The starting design is a nanobody set against helices and loops of a mycothiol-dependent maleylpyruvate isomerase metal-binding domain-containing protein. Nothing here has been tested at the bench: the structures, and every effect on binding, are a model's predictions.

Target: MSNLSAERSRQALTEHTRRLAEAAGAAEPDAPVPTCPGWTVADLVAHVGQTQHWVADIVEHRIADPSQLPTEMAEVPTDASAWPAWLVDGGARVVAAFDDAALVEPVFNAAGDDRTGGVFWLQSQLNEAVIHGYDAAAAAVGDIAVDFDIDADVAAELITNHLAMLTSPTWAALRPESAMAVGGAGESLHWHADDLDASGEWLIERGTDGATWQPGHGTADATVRGPAGVLLLILTRRLPLSAVSPDVVRLDGDAELVGHWVANTAHIAD

Starting nanobody: DVQLQASGGGSVQAGGSLRLSCVASQNVIGLNLLGWYRQVPGSQRERVALIRFGVINYAGSVEGRFTISRDNAKNSIYLQMNNLKPEDSAVYYCRAEIRRDYWGQGTQVTVSS

Residues are numbered sequentially along each chain, not by an antibody scheme. In CDR1, L31 rests on target W39, and N32 hydrogen-bonds to target H47 and Q50. In CDR2, F53 lies against target H47, Q50, T51, W54 and M73, flanked by R52 and V55. In CDR3, I98 touches target D43, with which R99 forms a salt bridge. All mutations are in the nanobody, and each mutant is built from and compared with the reference, the best design so far.

With L31Y, N32Q, F53H and I98K, the modelled interface deteriorates. No reliable pose emerges, so the new contacts are unknown. Longer glutamine may misplace the amide that reached target H47 and Q50, and histidine offers less nonpolar surface than F53, but neither effect is isolated.

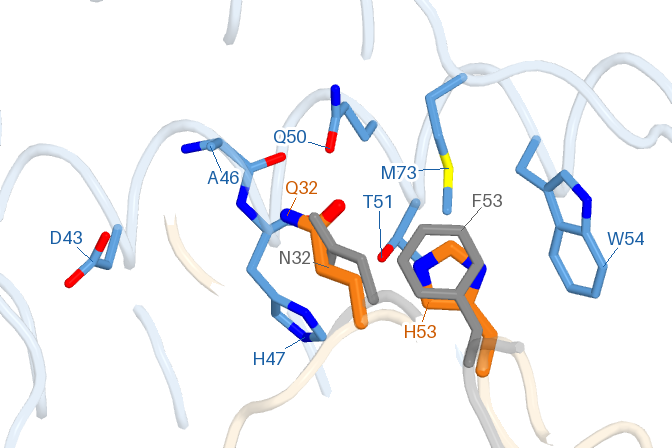
F53H and N32Q, laid onto the earlier pose near target H47, Q50 and W54, with old side chains gray, new ones orange and target residues blue. Here and below, any dashes link polar atoms that lie close in one sampled model; the description keeps to bonds found in a majority of the models.

Combining I29M with F53W also makes the modelled interface deteriorate, and leaves the pose uncertain. I29 only grazed the target, whereas F53 was closely surrounded, so a plausible inference is that tryptophan fits that space poorly.

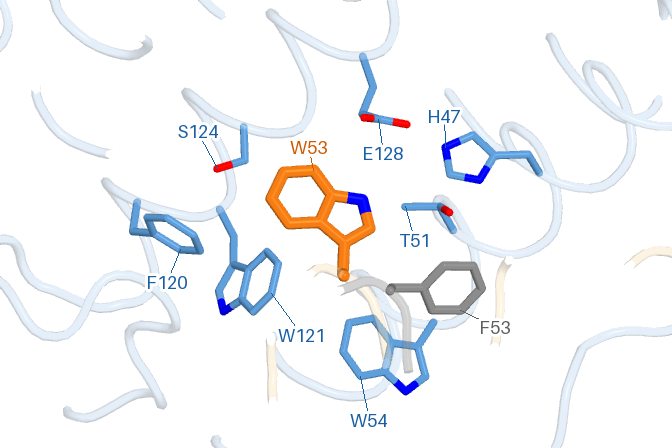
F53W beside target H47, T51 and W54.

The next mutant carries L31A, G54A, I98D and R99G, and its modelled interface deteriorates. It has no dependable pose. The mutations shorten the side chain on target W39, remove the salt bridge to target D43 and replace that acid's nonpolar neighbor with another acid.

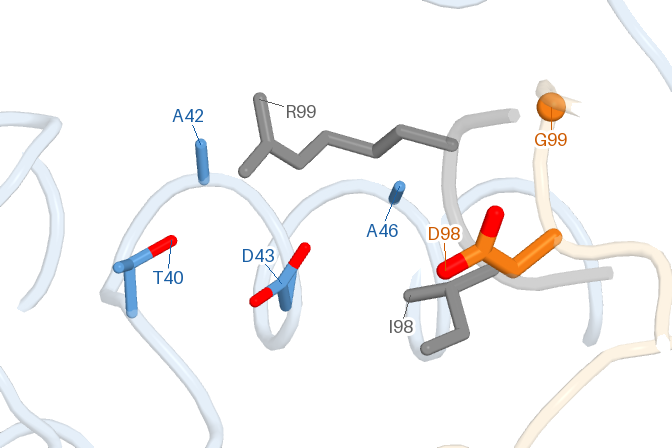
R99G and I98D near target A42, D43 and A46.

Under G30V and R99E, the modelled interface deteriorates. Again the nanobody cannot be placed with confidence. Glutamate in the old pose would repel target D43, which arginine attracted, although the loss of a flexible glycine may also matter.

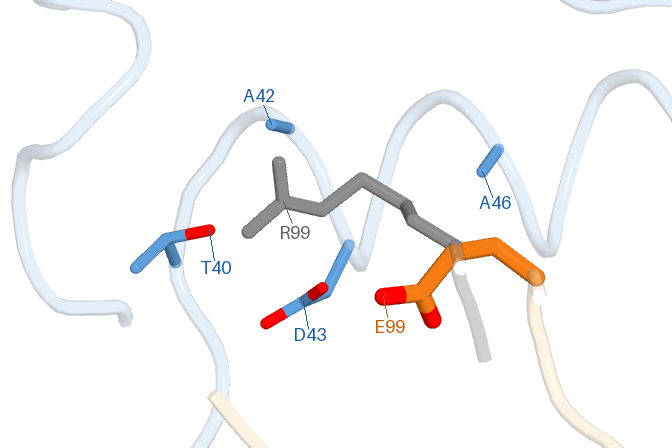
R99E near target T40, A42 and D43.

L31T, F53Y, V55I and R99I together cause the modelled interface to deteriorate. With no settled pose, the cause is unclear. Tyrosine adds a hydroxyl to a closely packed ring, and isoleucine cannot pair with target D43. The starting design remains the reference.

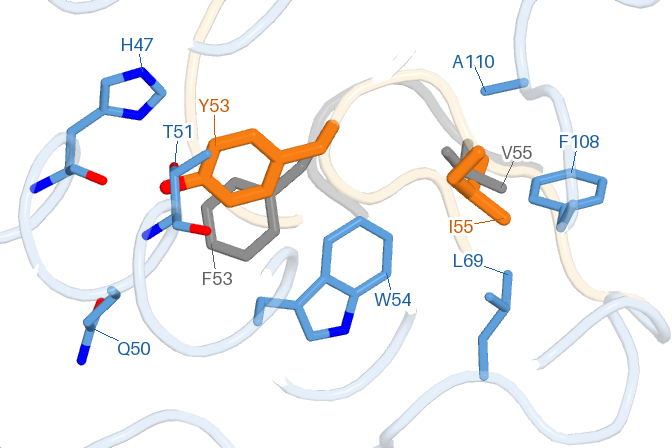
F53Y and V55I, laid onto the earlier pose near target T51, W54 and F108.

With E97Q and I98G, the modelled interface improves greatly. E97 scarcely reached target M73, but Q97 packs against target E72 and M73 and hydrogen-bonds to the backbone of T71 and M73. G98 trades side-chain contact with target D43 for a backbone hydrogen bond to target Q50. An amide can donate hydrogen bonds where a carboxylate cannot, and glycine probably lets the loop approach more closely. The pose shifts, bringing nanobody L33 and L50 onto target T71. This mutant becomes the reference.

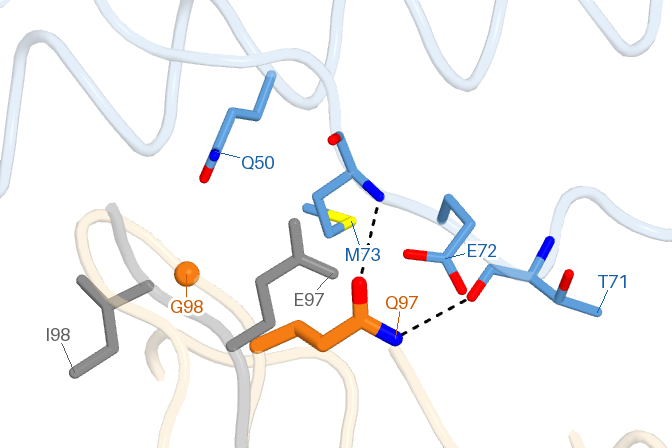
E97Q and I98G near target Q50, T71, E72 and M73, with the old binder laid onto the new pose.

Introducing L33Y, R52S, Y58H and G98L makes the modelled interface deteriorate sharply. Y33 gains a hydrogen bond to the backbone of target T71, but S52 gives up arginine's contacts with target T51 and M73 and only brushes W54. Position 58 has no lasting contact either way. L98 packs on target D43, A46 and H47 but loses the bond to Q50, and the pose moves, suggesting that bulk here holds the loop away.

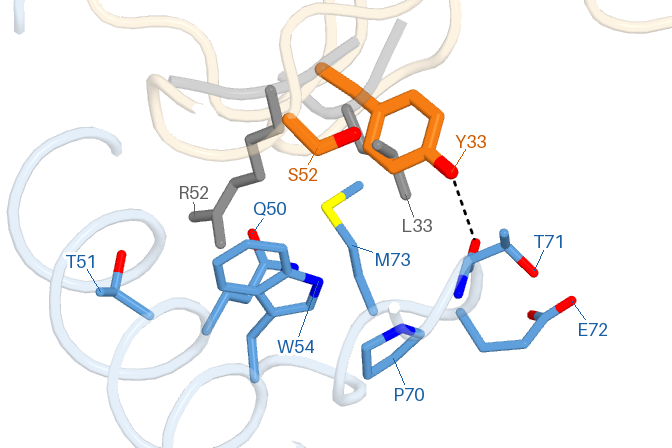
L33Y and R52S near target T51, W54, T71 and M73.

After G30S, R52I, V55I and R99V, the modelled interface improves. In a shifted pose, S30 meets target W39 and D43 as nanobody L31 leaves them. I52 loses arginine's hydrogen bond to target T51 and packs on W54 and T71, while I55 keeps target A110 and exchanges L69 and F108 for W54. V99 retains contact with target A42 and A46 without the salt bridge, which is therefore dispensable in this setting. Branched nonpolar side chains seem to suit these surfaces, though the credit cannot be divided. All four mutations pass into the reference.

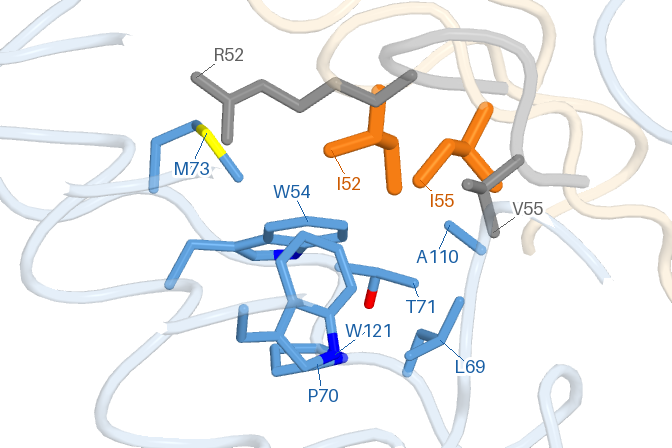
R52I and V55I near target W54, L69, T71 and A110.

When N32S is paired with F53S, the modelled interface deteriorates. S32 keeps the hydrogen bond to target Q50 but loses H47. S53 bonds to target T51 and still touches W54, yet no longer covers H47, Q50 or M73. A small polar group apparently cannot replace the ring's broad packing.

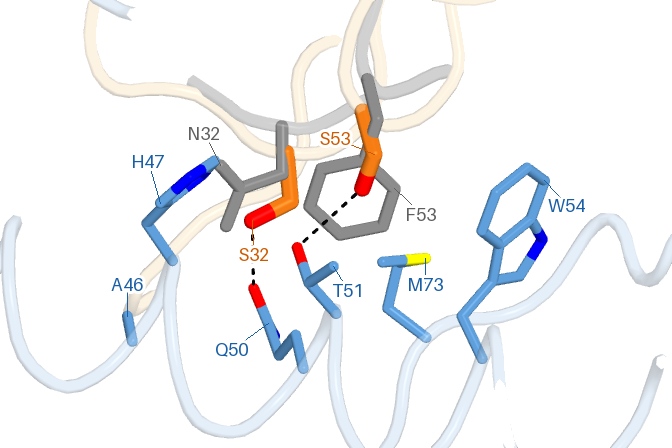
F53S and N32S near target H47, Q50, T51 and W54.

V28I and N32D give a mutant whose modelled interface improves. Position 28 has no stable target contact before or after, which points tentatively to position 32. D32 drops the hydrogen bond to target Q50, keeps the one to H47 and adds packing on M73. A carboxylate may be the better acceptor for the histidine. Nearby, I52 moves from target W54 to M73, and I55 from target A110 to L69. Both mutations are kept in the new reference.

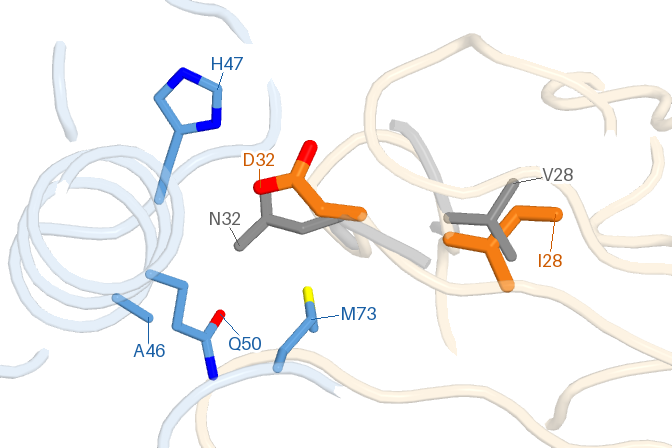
N32D and V28I, shown with target H47, Q50 and M73.

With I52L and R95S, the modelled interface deteriorates severely. No trustworthy pose remains. Serine cannot maintain the salt bridge from R95 to target E72, and leucine reshapes the side chain that rested on target T71 and M73. Either could be responsible.

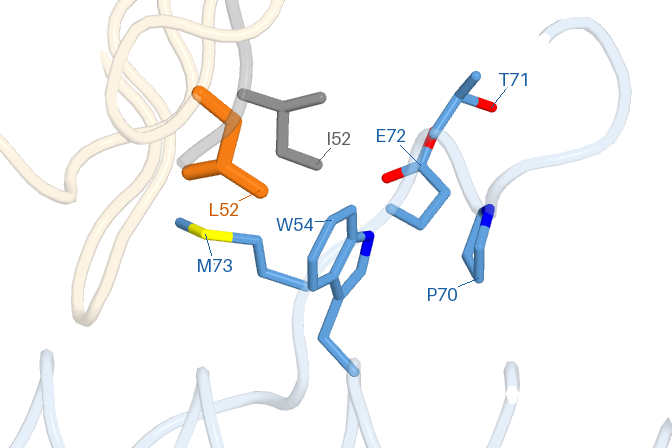
I52L, laid onto the earlier pose near target W54, T71 and M73.

The combination I29V, L50F, G54S and I55V makes the modelled interface deteriorate markedly. V29 still touches target G38, F50 still rests on target T71, and S54 only skims the surface. V55 loses target L69 while keeping W54 and F108. Other contacts even appear, so the contacts do not explain a decline this large.

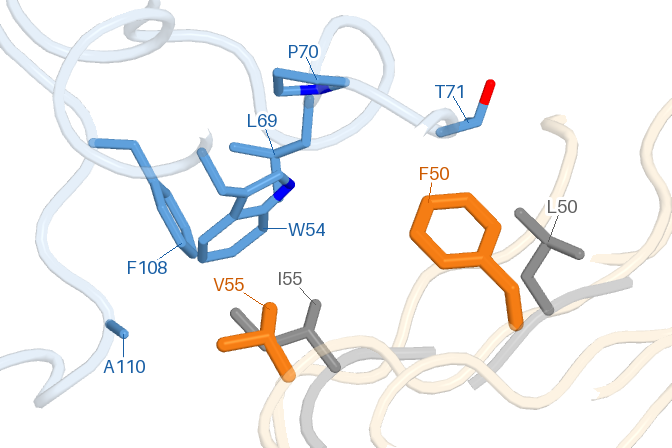
I55V and L50F near target W54, L69, T71 and F108.

D32N and V99R restore two starting residues, and the modelled interface deteriorates. N32 regains its bond to target Q50 but leaves M73. R99 exchanges target A46 for V76 without recovering the salt bridge, and S30 loses a hydrogen bond it had formed to target D43. The result fits a preference for aspartate at 32, without separating it from the change at 99.

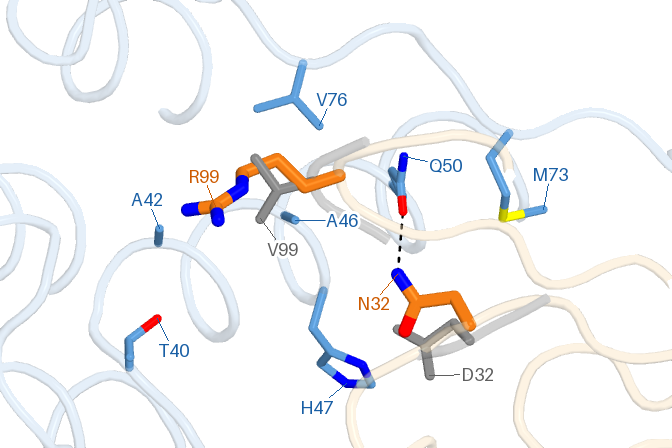
V99R and D32N near target A42, H47, Q50 and V76.

For D32L, L50V, F53Q and R95K, the modelled interface deteriorates. V50 keeps its contact with target T71, but L32 can only pack against target H47, with no hydrogen bond. Q53 bonds to target T51 while losing Q50 and M73. K95 fails to hold target E72, suggesting that the salt bridge needs arginine's reach and geometry as well as its charge.

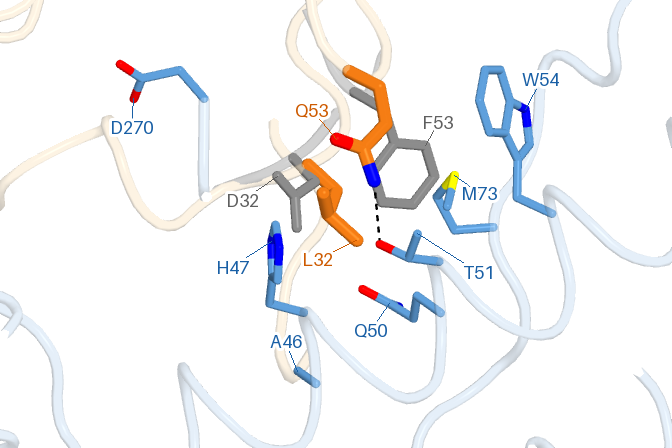
F53Q and D32L near target H47, Q50, T51 and M73.

Given I29H, F53R, R95I and Q97E, the modelled interface deteriorates steeply. The pose becomes unreliable. These mutations replace the side chain on target G38, put a charge where the phenyl ring packed, remove the partner of target E72 and return an acid to its vicinity, so several causes are possible.

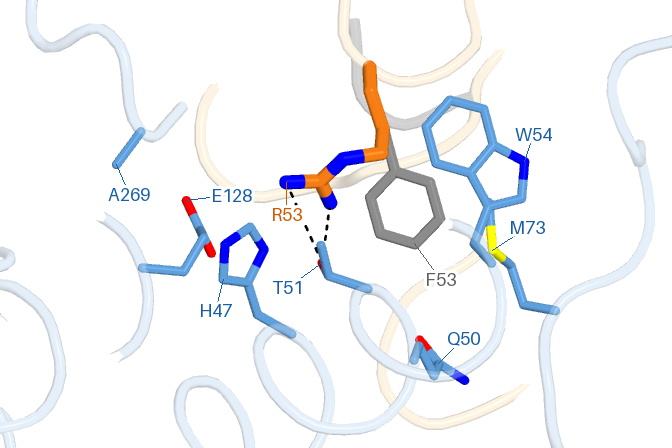
F53R near target H47, T51, W54 and M73.

I52N with F53L makes the modelled interface deteriorate. N52 keeps target M73 but loses T71, while L53 keeps target T51 and W54 but loses Q50 and M73. D32 also leaves target M73. Nonpolar character alone seems insufficient at 53, although the change at 52 may share the blame.

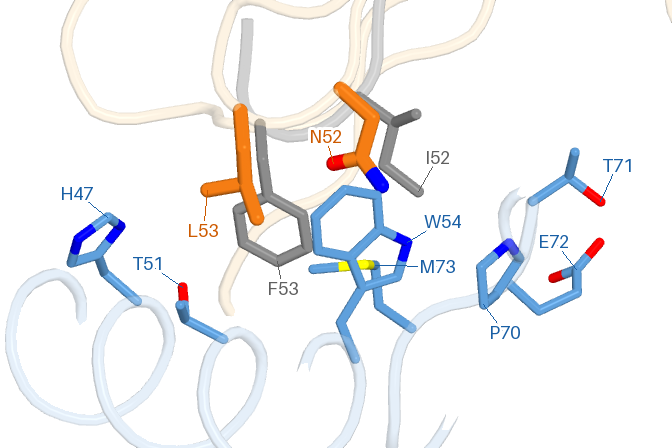
F53L and I52N near target T51, W54, T71 and M73.

With S30R and G98D, the modelled interface deteriorates substantially. R30 stays on target W39 and turns serine's hydrogen bond to D43 into a salt bridge. D98 preserves the backbone bond to target Q50 but puts its own negative charge close to D43. That repulsion, or crowding by the two larger side chains, probably outweighs the new ion pair.

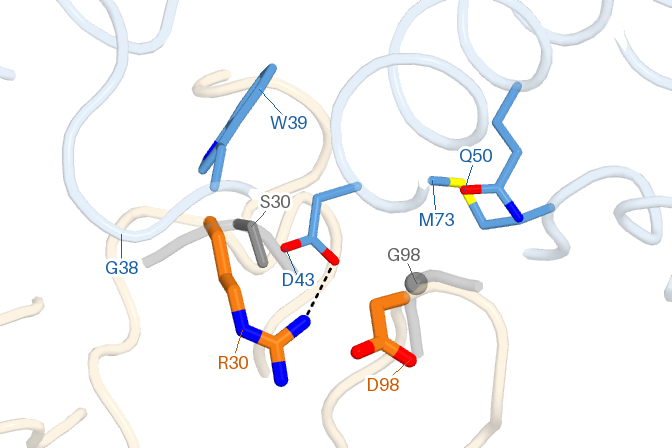
S30R and G98D near target W39, D43 and Q50.

The best design is thus the reference carrying V28I, G30S, N32D, R52I, V55I, E97Q, I98G and R99V. Its modelled interface is confidently placed and much improved over the start.

Final nanobody: DVQLQASGGGSVQAGGSLRLSCVASQNIISLDLLGWYRQVPGSQRERVALIIFGIINYAGSVEGRFTISRDNAKNSIYLQMNNLKPEDSAVYYCRAQGVRDYWGQGTQVTVSS

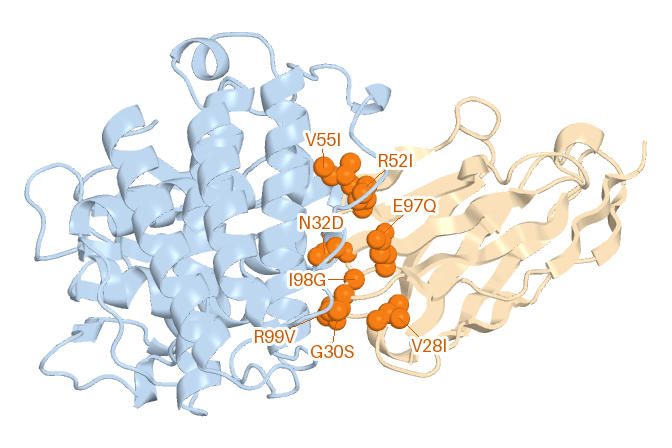
The final complex, with the target pale blue, the nanobody pale orange and side chains that differ from the start as orange spheres.

The predictions favor a nonpolar CDR2 core on this target: phenylalanine at 53 against target Q50, T51, W54 and M73, isoleucine at 52 on target T71 and M73, and isoleucine at 55 on target W54, L69 and F108. Around it they favor serine at 30 for target D43, aspartate at 32 for target H47, and arginine at 95 for target E72. In CDR3 they also favor neutral glutamine at 97 on target M73, glycine at 98 with its backbone bonded to target Q50, and valine at 99 on target A42 and A46.

They argue against replacing F53 or R95, adding any side chain at 98, or bringing an acid close to target D43. Because every mutant combines mutations, these preferences are inferences, best supported where different combinations agree, as they do at position 53.